Nanobody substitutions against formate dehydrogenase from Gammaproteobacteria

Target sequence: MRTAEQQLIHMVNQISENNQHGGFDKAAEITSVHLQKFWARSMKKDIVAYLASDGTELSEISKAAVKQL

Starting nanobody, numbered sequentially like the target: QVQLVESGGGMVQPGGSLRLSCAASGFIFSFYAMAWVRRAPGKGPEWVSTIDVEGETTYYADSVKGRFTISRDNAKNTLYLQMNSLKPEDTALYYCARHLGFSPGPGGVIADYWGQGTQVTVSS

This is the structural model for those sequences.
């Protein structure tokens, strides 16, 4: 069973994996736009904090996307 | 065991109204943006509407703006679509979907789980 943080990590990676059609930069951009449009402020804050503290479980595309928040 | 179960479809005359429901289970519903997608006879899937995780921001395809309203009740793990002023071209199988993104191009939606759909038929 995932913790709340692990669930957010899983979701960002899942979103980025499903949006890879246009290559790395486009996937990161699409993923970031999705988080901006649809995620709650607290979810965005939490994933940004995770990247700043650890980040190791985020894919490279997911890291790039979260950096654009 | 993610499950999405749609209901509320049926046959209605043009100009009529229907309200679709989607019962969600097996995941944290309030963490996911949700979408309605429809598939008309002989056509591919067409994105209809998306709602953010809190139900505050809604998005609609141009073909349904002003007629359809998406909403959600996170306490009941349920997604809704209120369809008013129905037209024959709204006839389709309507799916509830966990929305992960938009692909480039019209009607493109990326979702990881879909229900089995509920049929809406609009005919005179």
């Amino acid at each position: 069973m995932r913790t709340a943080e692990q669930q957010l990590i899983h979701m960002v990676n899942q979103i980025s994996e499903n949006n890879q059609h246009g290559g790395f930069d486009k996937a990161a951009e699409i993923t970031s736009v999705h988080l901006q449009k649809f995620w709650a402020r607290s979810m965005k804050k939490d994933i940004v904090a995770y990247l700043a503290s650890d980040g190791t479980e985020l894919s490279e595309i997911s890291k790039a996307a979260v950096k654009q928040l | 065991q993610v499950q999405l179960v749609e209901s509320g479809g049926g046959m209605v005359q043009p100009g009529g109204s229907l309200r679709l429901s989607c019962a969600a289970s097996g995941f944290i519903f309030s963490f996911y943006a949700m979408a309605w997608v429809r598939r008309a006879p002989g056509k591919g899937p067409e994105w209809v509407s998306t709602i953010d995780v809190e139900g505050e921001t809604t998005y609609y395809a141009d073909s349904v703006k002003g007629r359809f309203t998406i909403s959600r009740d996170n306490a009941k793990n349920t997604l809704y679509l209120q369809m008013n002023s129905l037209k024959p071209e709204d006839t389709a199988l309507y799916y509830c979907a966990r929305h992960l993104g938009f692909s480039p191009g019209p009607g493109g939606v990326i979702a990881d789980y879909w229900g089995q759909g509920t049929q809406v038929t609009v005919s005179s």

All structures and binding effects here are computed predictions, however plausible, and none has been measured.

1. Binder Phe31, in CDR1, rests against target Gln7, Leu8, Met11 and Met43. Does Phe31→Tyr send predicted binding up or down, or leave it flat? Result: Flat, so the starting design remains the incumbent. Tyr31 keeps the same partners, although binder Leu100 loses touch with target Ile15. The shared aromatic ring probably does the packing, with the hydroxyl adding little.

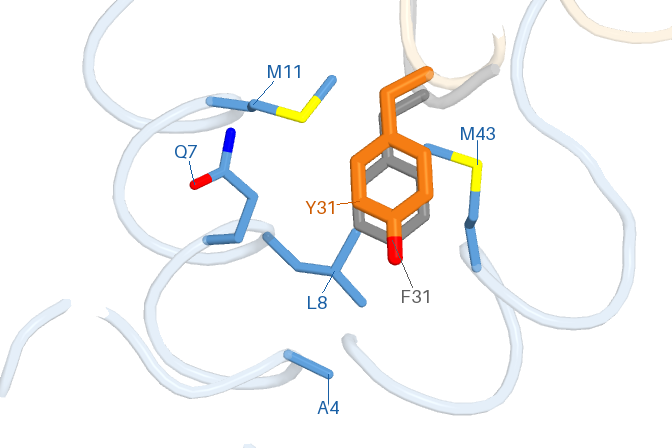
Phe31→Tyr near target Gln7, Leu8, Met11 and Met43, with the old side chain gray, the new one orange and target residues blue. Throughout, dashed lines are the polar contacts of just the one model drawn; the text follows the consensus of the predictions, so the two can differ.

2. Binder Phe31 covers the patch around target Met11, Asp52 meets target Phe38, and Asp112 hydrogen-bonds to target Gln14. Is Phe31→Thr/Asp52→Tyr/Asp112→Leu expected to enhance or reduce affinity? Result: It is expected to reduce affinity, and the incumbent stays. The candidate has no reliable modelled pose. Losing a ring at 31, adding bulk at 52 and removing a hydrogen-bond acceptor at 112 could each contribute.

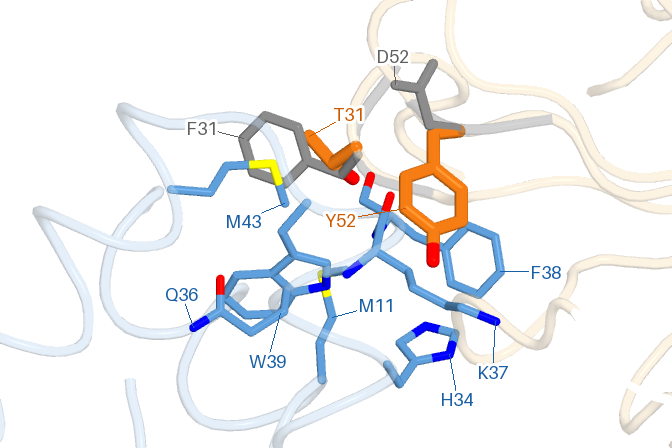
Phe31→Thr/Asp52→Tyr laid onto the earlier design's pose, near target Met11, Lys37, Phe38 and Met43.

3. Binder Val53 shares a backbone hydrogen bond with target Phe38 and touches target Trp39, Ala40 and Met43. In CDR3, Phe102 lies against target Phe38, and Ile110 against target Asn18 and Asn19. True or false: with Val53→Leu/Phe102→Val/Ile110→Tyr, predicted binding falls short of the incumbent's. Result: True, it is predicted to bind less well and is set aside. Its placement is uncertain. Lost aromatic packing at 102 is one possible cause, but no substitution is isolated.

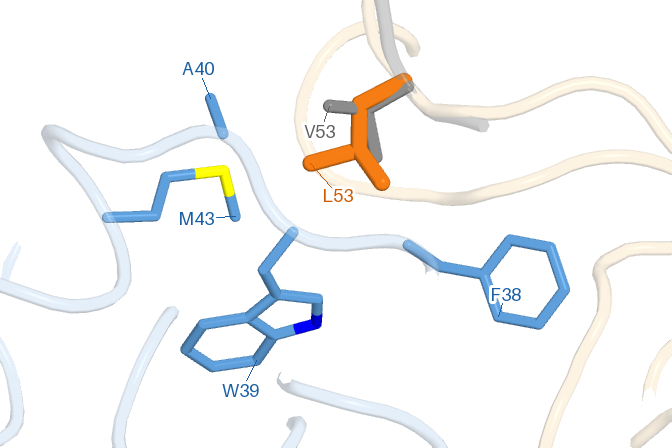
Val53→Leu beside target Phe38, Trp39, Ala40 and Met43.

4. Binder Leu100 contacts target Gln14, Ile15 and Asn18, and its backbone hydrogen-bonds to target His34. Binder Phe102 meets target Phe38, while Ile110 meets target Asn18 and Asn19. Does Leu100→Asn/Phe102→Leu/Ile110→Glu improve predicted affinity? Result: No, predicted affinity drops, and the incumbent stays. No dependable pose emerges. Together, the substitutions may strip too much nonpolar surface from CDR3.

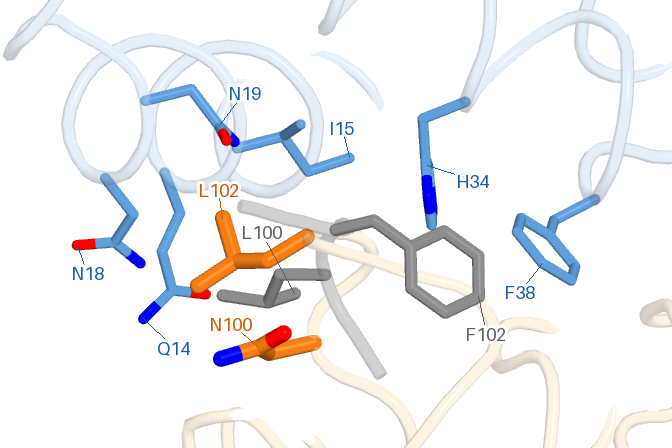
Leu100→Asn/Phe102→Leu near target Gln14, Ile15, Asn18, His34 and Phe38.

5. Binder His99, in CDR3, sits against target Phe38. Could His99→Phe cost the binder some of its modelled grip? Result: No, the modelled grip tightens greatly, and this candidate becomes the incumbent. Phe99 reaches target His34 as well as Phe38, although binder Leu100 loses target Ile15 and Ile110 loses target Asn19. A larger, less polar ring probably fits these aromatic side chains better and is easier to bury than histidine, whose nitrogens need hydrogen-bond partners.

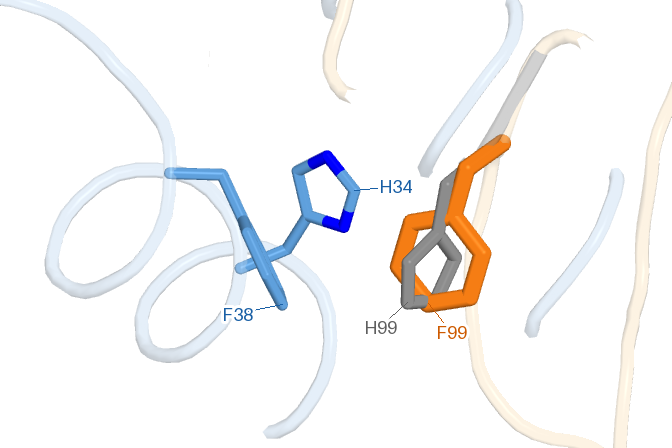
His99→Phe beside target His34 and Phe38.

6. Binder Phe31 covers the target's Met11 patch, and Tyr59, in CDR2, leans on target Lys37 and Phe38. Binder Leu100 now touches target Gln14 and Asn18, with backbone hydrogen bonds to target Asn19 and His34. Is predicted binding up, down or flat with Phe31→Asn/Tyr59→Leu/Leu100→Tyr? Result: Far down, so the incumbent holds. The candidate cannot be placed with confidence. Removing rings at 31 and 59 may cost packing, while tyrosine may crowd position 100.

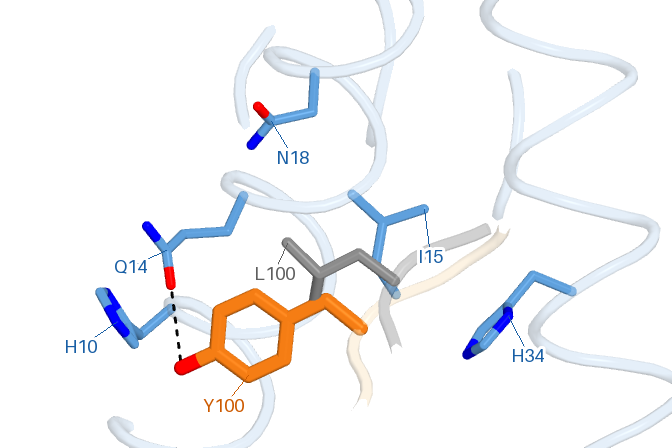
Leu100→Tyr near target Gln14, Ile15, Asn18 and His34.

7. Binder Thr50 contacts target Phe38, Gly101 grazes target Asn19 and His34, and Pro104 rests on target His21. Should Thr50→Glu/Gly101→Asn/Pro104→Lys be expected to enhance or reduce affinity? Result: A large reduction is expected, and the candidate is dropped. No trustworthy pose shows why. A charge beside target Phe38 could be costly, as could replacing the glycine and proline that may shape CDR3.

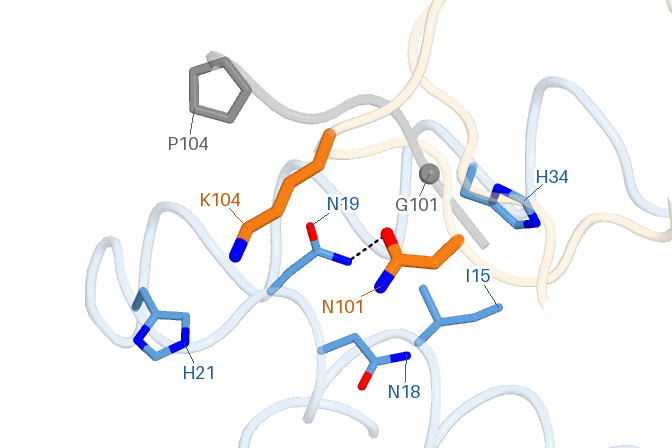
Gly101→Asn/Pro104→Lys near target Asn19, His21 and His34.

8. Binder Phe99 lies against target His34 and Phe38. True or false: with Phe99→Thr, the binder is no longer predicted to match the incumbent. Result: True, it is predicted to bind far less well, so Phe99 stays. The pose is unresolved, but a short, polar side chain probably cannot fill the space that the ring occupies.

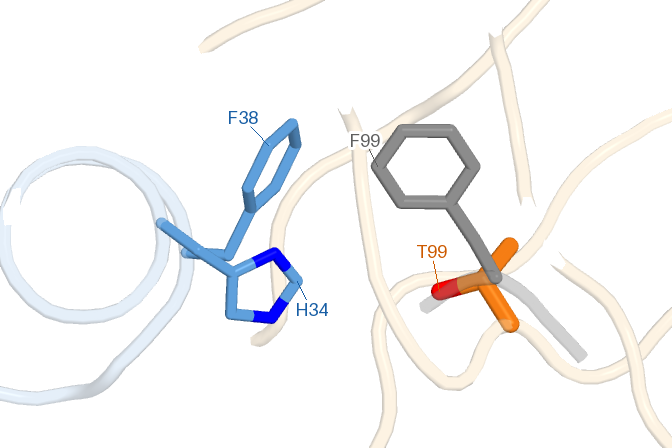
Phe99→Thr beside target His34 and Phe38.

9. Binder Tyr32, in CDR1, hydrogen-bonds to target Gln7 and presses against target Met11. Does Tyr32→Phe improve computed affinity? Result: No, computed affinity drops sharply, and Tyr32 is kept. Phe32 still meets target Met11, but the bond to Gln7 disappears, as does the one from binder Leu100's backbone to target Asn19. Since only the hydroxyl is removed, its hydrogen bond appears important.

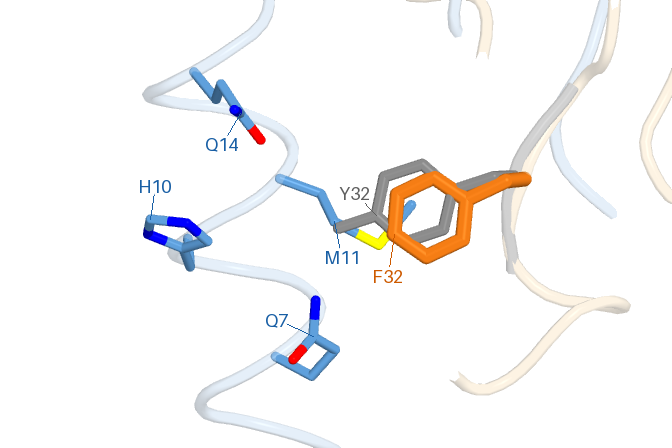
Tyr32→Phe near target Gln7, His10, Met11 and Gln14.

10. Binder Asp52, in CDR2, touches target Phe38. Could Asp52→Asn loosen the predicted grip? Result: No, the predicted grip stays about as before, and the incumbent is retained. Asn52 makes the same contact. These side chains are similar in size and shape, which suggests that the negative charge matters little here.

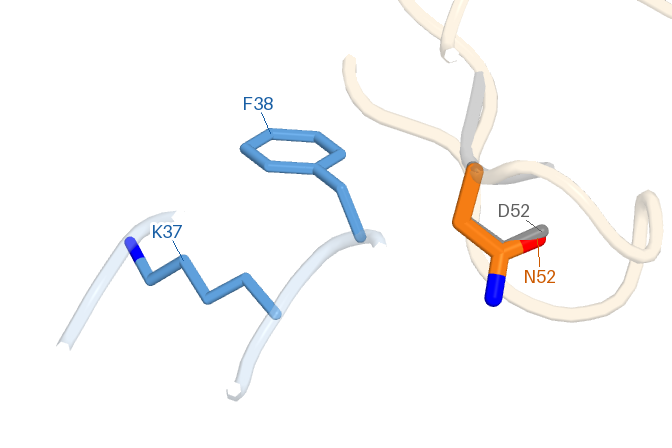
Asp52→Asn beside target Lys37 and Phe38.

11. Binder Tyr32 engages target Gln7 and Met11, Ile51 only brushes target Phe38, and Phe99 meets target His34 and Phe38. Up, down or flat: where does Tyr32→His/Ile51→Leu/Phe99→Leu take predicted binding? Result: Steeply down, leaving the incumbent in place. The model gives no firm pose. Histidine may fall short of target Gln7, and leucine lacks the flat aromatic face of Phe99, but this candidate cannot separate the effects.

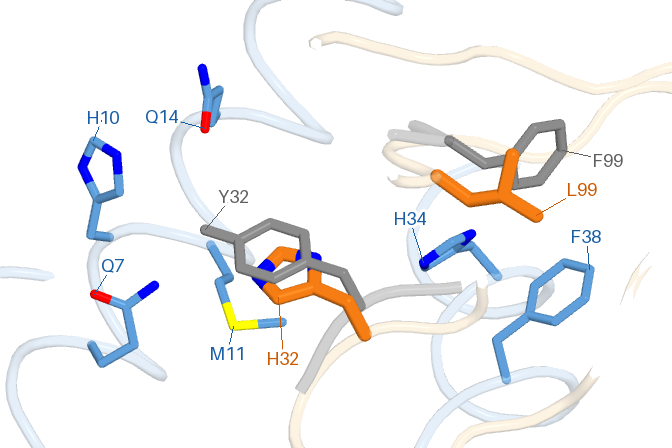
Tyr32→His/Phe99→Leu near target Gln7, Met11, His34 and Phe38.

12. Binder Gly101, in CDR3, makes only glancing contact with target Asn19 and His34. Is Gly101→Asp expected to be affinity-enhancing or affinity-reducing? Result: It is expected to be strongly reducing, so Gly101 stays. No convincing pose is found. There may be no room for a charged side chain, or the loop may need backbone angles that glycine adopts most easily.

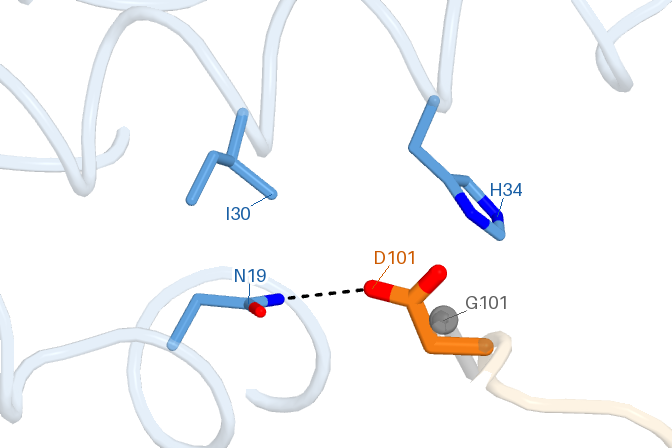
Gly101→Asp near target Asn19, Ile30 and His34.

13. Binder Phe31 spans target Gln7, Leu8, Met11 and Met43, Tyr59 meets target Lys37 and Phe38, and Pro104 meets target His21. True or false: Phe31→Ala/Tyr59→Gly/Pro104→Asp puts predicted binding below the incumbent's. Result: True, predicted binding is far weaker, and the candidate is discarded. Its contacts cannot be assigned reliably. Removing large rings from both CDR1 and CDR2 plausibly leaves gaps, and losing the proline may add to the cost.

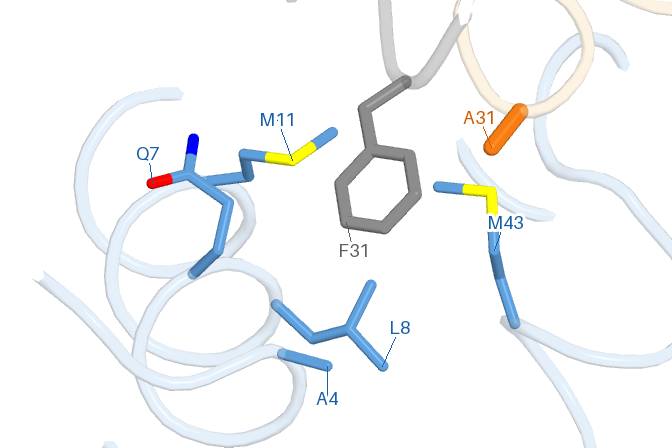
Phe31→Ala near target Gln7, Leu8, Met11 and Met43.

14. Binder Pro104, in CDR3, rests against target His21. Does Pro104→Ile alone improve predicted affinity? Result: No, predicted affinity drops, and Pro104 is kept. Ile104 finds no lasting partner, and binder Leu100 loses its backbone hydrogen bond to target Asn19. Proline's rigid ring may hold the loop in a shape that isoleucine does not support.

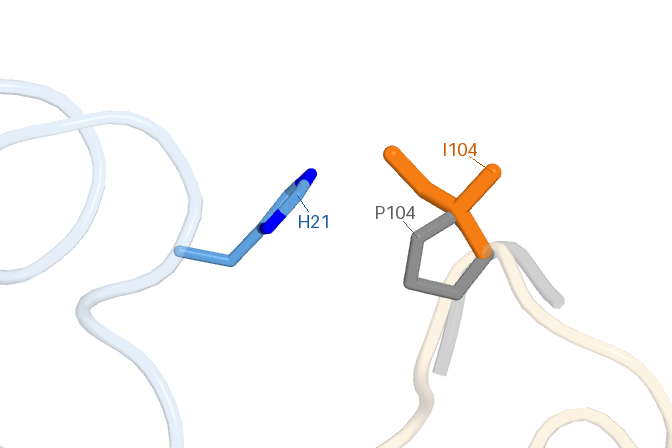
Pro104→Ile beside target His21.

15. Binder Ile51, in CDR2, scarcely reaches target Phe38. Could Ile51→Leu cost some of the modelled grip? Result: No, the modelled grip is about the same, and the incumbent stays. Leu51 remains just as marginal, while binder Val53 picks up contact with target Met43. Exchanging similar nonpolar side chains probably matters little so far from the target.

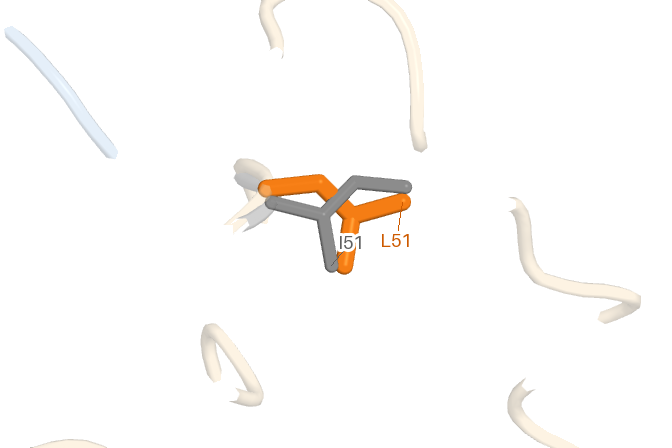
Ile51→Leu, with no target residue close enough to be drawn.

16. The ring of binder Phe99 contacts target His34 and Phe38. Does Phe99→Glu move predicted binding up or down, or leave it flat? Result: Far down, so Phe99 is retained. The candidate has no credible pose. Glutamate removes the ring and would put a charge against target Phe38. Taken with histidine and threonine, it suggests that this site prefers a large, nonpolar side chain.

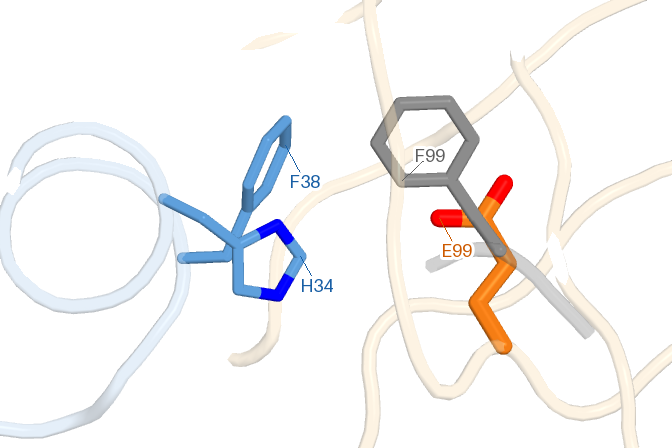
Phe99→Glu beside target His34 and Phe38.

17. Binder Val53 hydrogen-bonds backbone to backbone with target Phe38 and touches target Phe38, Trp39 and Ala40. Binder Glu54 meets target Ala40, and Ile110 meets target Asn18. Is Val53→Ala/Glu54→Gly/Ile110→Thr expected to enhance or reduce affinity? Result: It is expected to enhance affinity, and all three substitutions pass into the new incumbent. Ala53 keeps the backbone bond but sheds the packing, while Gly54 and Thr110 only skim their old partners. In CDR1, Ile28 gains target Gln7 and Phe31 gains target Ala4. Smaller CDR2 residues may let the binder settle differently, though no single substitution can take the credit. Binder Leu100 loses its bond to target Asn19 and Pro104 leaves target His21, so neither contact seems essential.

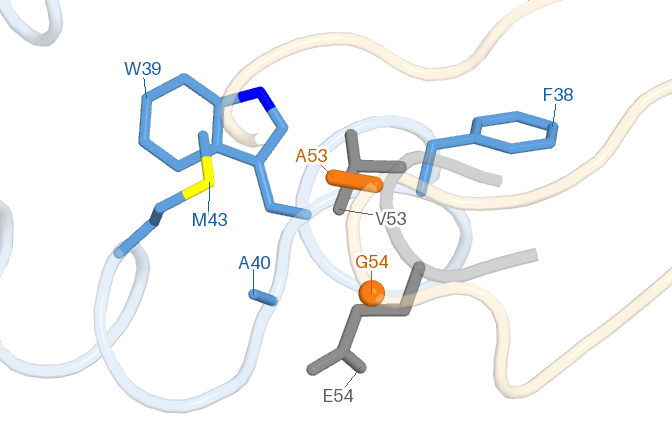
Val53→Ala/Glu54→Gly near target Phe38, Trp39, Ala40 and Met43.

18. Binder Thr110, in CDR3, lightly brushes target Asn18. True or false: with Thr110→Tyr, the binder is predicted to bind less well than the incumbent. Result: False, it is predicted to bind better and becomes the incumbent. Tyr110 lies against target Asn18 and hydrogen-bonds to its backbone, while binder Leu100 gives up its backbone bond to target His34. Tyrosine's reach probably allows both packing and a polar contact. Its presence in candidate 3 suggests that the loss there arises from the accompanying substitutions or the different background.

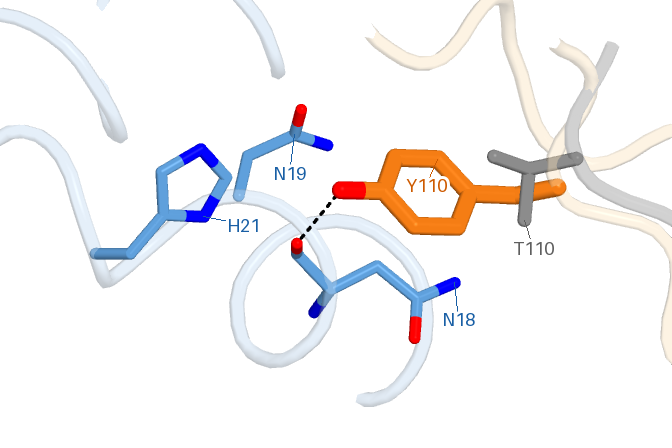
Thr110→Tyr near target Asn18, Asn19 and His21.

19. Binder Tyr32 still hydrogen-bonds to target Gln7 and contacts target Met11. Does Tyr32→Trp improve predicted affinity? Result: No, predicted affinity falls greatly, and the incumbent stands. Trp32 keeps the contact with target Met11 but loses the bond to Gln7. As with phenylalanine, a ring alone seems insufficient, and the indole nitrogen apparently cannot stand in for the hydroxyl.

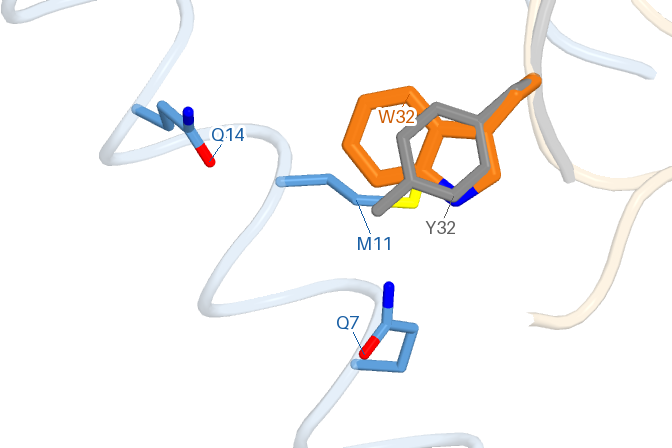
Tyr32→Trp near target Gln7, Met11 and Gln14.

The best design overall is candidate 18, which carries Val53→Ala/Glu54→Gly/His99→Phe/Ile110→Tyr relative to the start. It is predicted to bind far better than the starting nanobody, and its interface is modelled with confidence.

Final sequence: QVQLVESGGGMVQPGGSLRLSCAASGFIFSFYAMAWVRRAPGKGPEWVSTIDAGGETTYYADSVKGRFTISRDNAKNTLYLQMNSLKPEDTALYYCARFLGFSPGPGGVYADYWGQGTQVTVSS

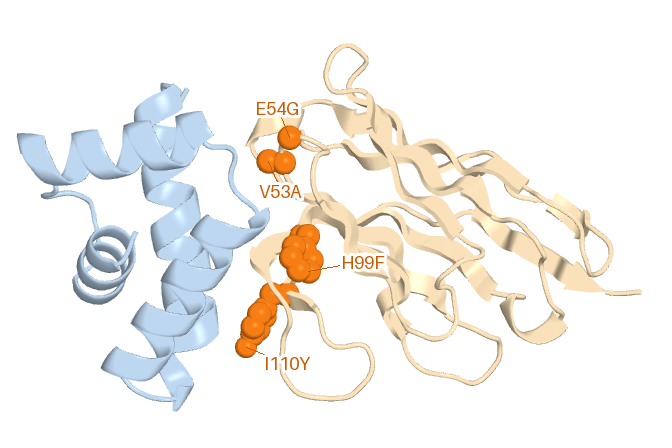
The final complex, with the target pale blue, the binder pale orange and side chains that differ from the start as orange spheres.

Against this target, the predictions favor a nonpolar aromatic ring at binder position 99, facing target His34 and Phe38. Binder Ala33, Thr50, Asp52 and Tyr59 also surround target Phe38, and position 52 accepts neutral asparagine. On the target's Met11 patch, phenylalanine and tyrosine serve about equally at binder position 31, while position 32 calls for tyrosine and its hydrogen bond to target Gln7.

The predictions also favor tyrosine at binder position 110, reaching target Asn18. Small residues at 53 and 54 do well as part of a combined change that preserves the backbone bond to target Phe38. Binder Leu100 packs against target Gln14 and Asp112 hydrogen-bonds to it, though neither is tested alone. The changes to avoid, by these predictions, are small polar or acidic residues at 99, other aromatic rings at 32, and substitutions such as Gly101→Asp or Pro104→Ile that may disturb the shape of CDR3.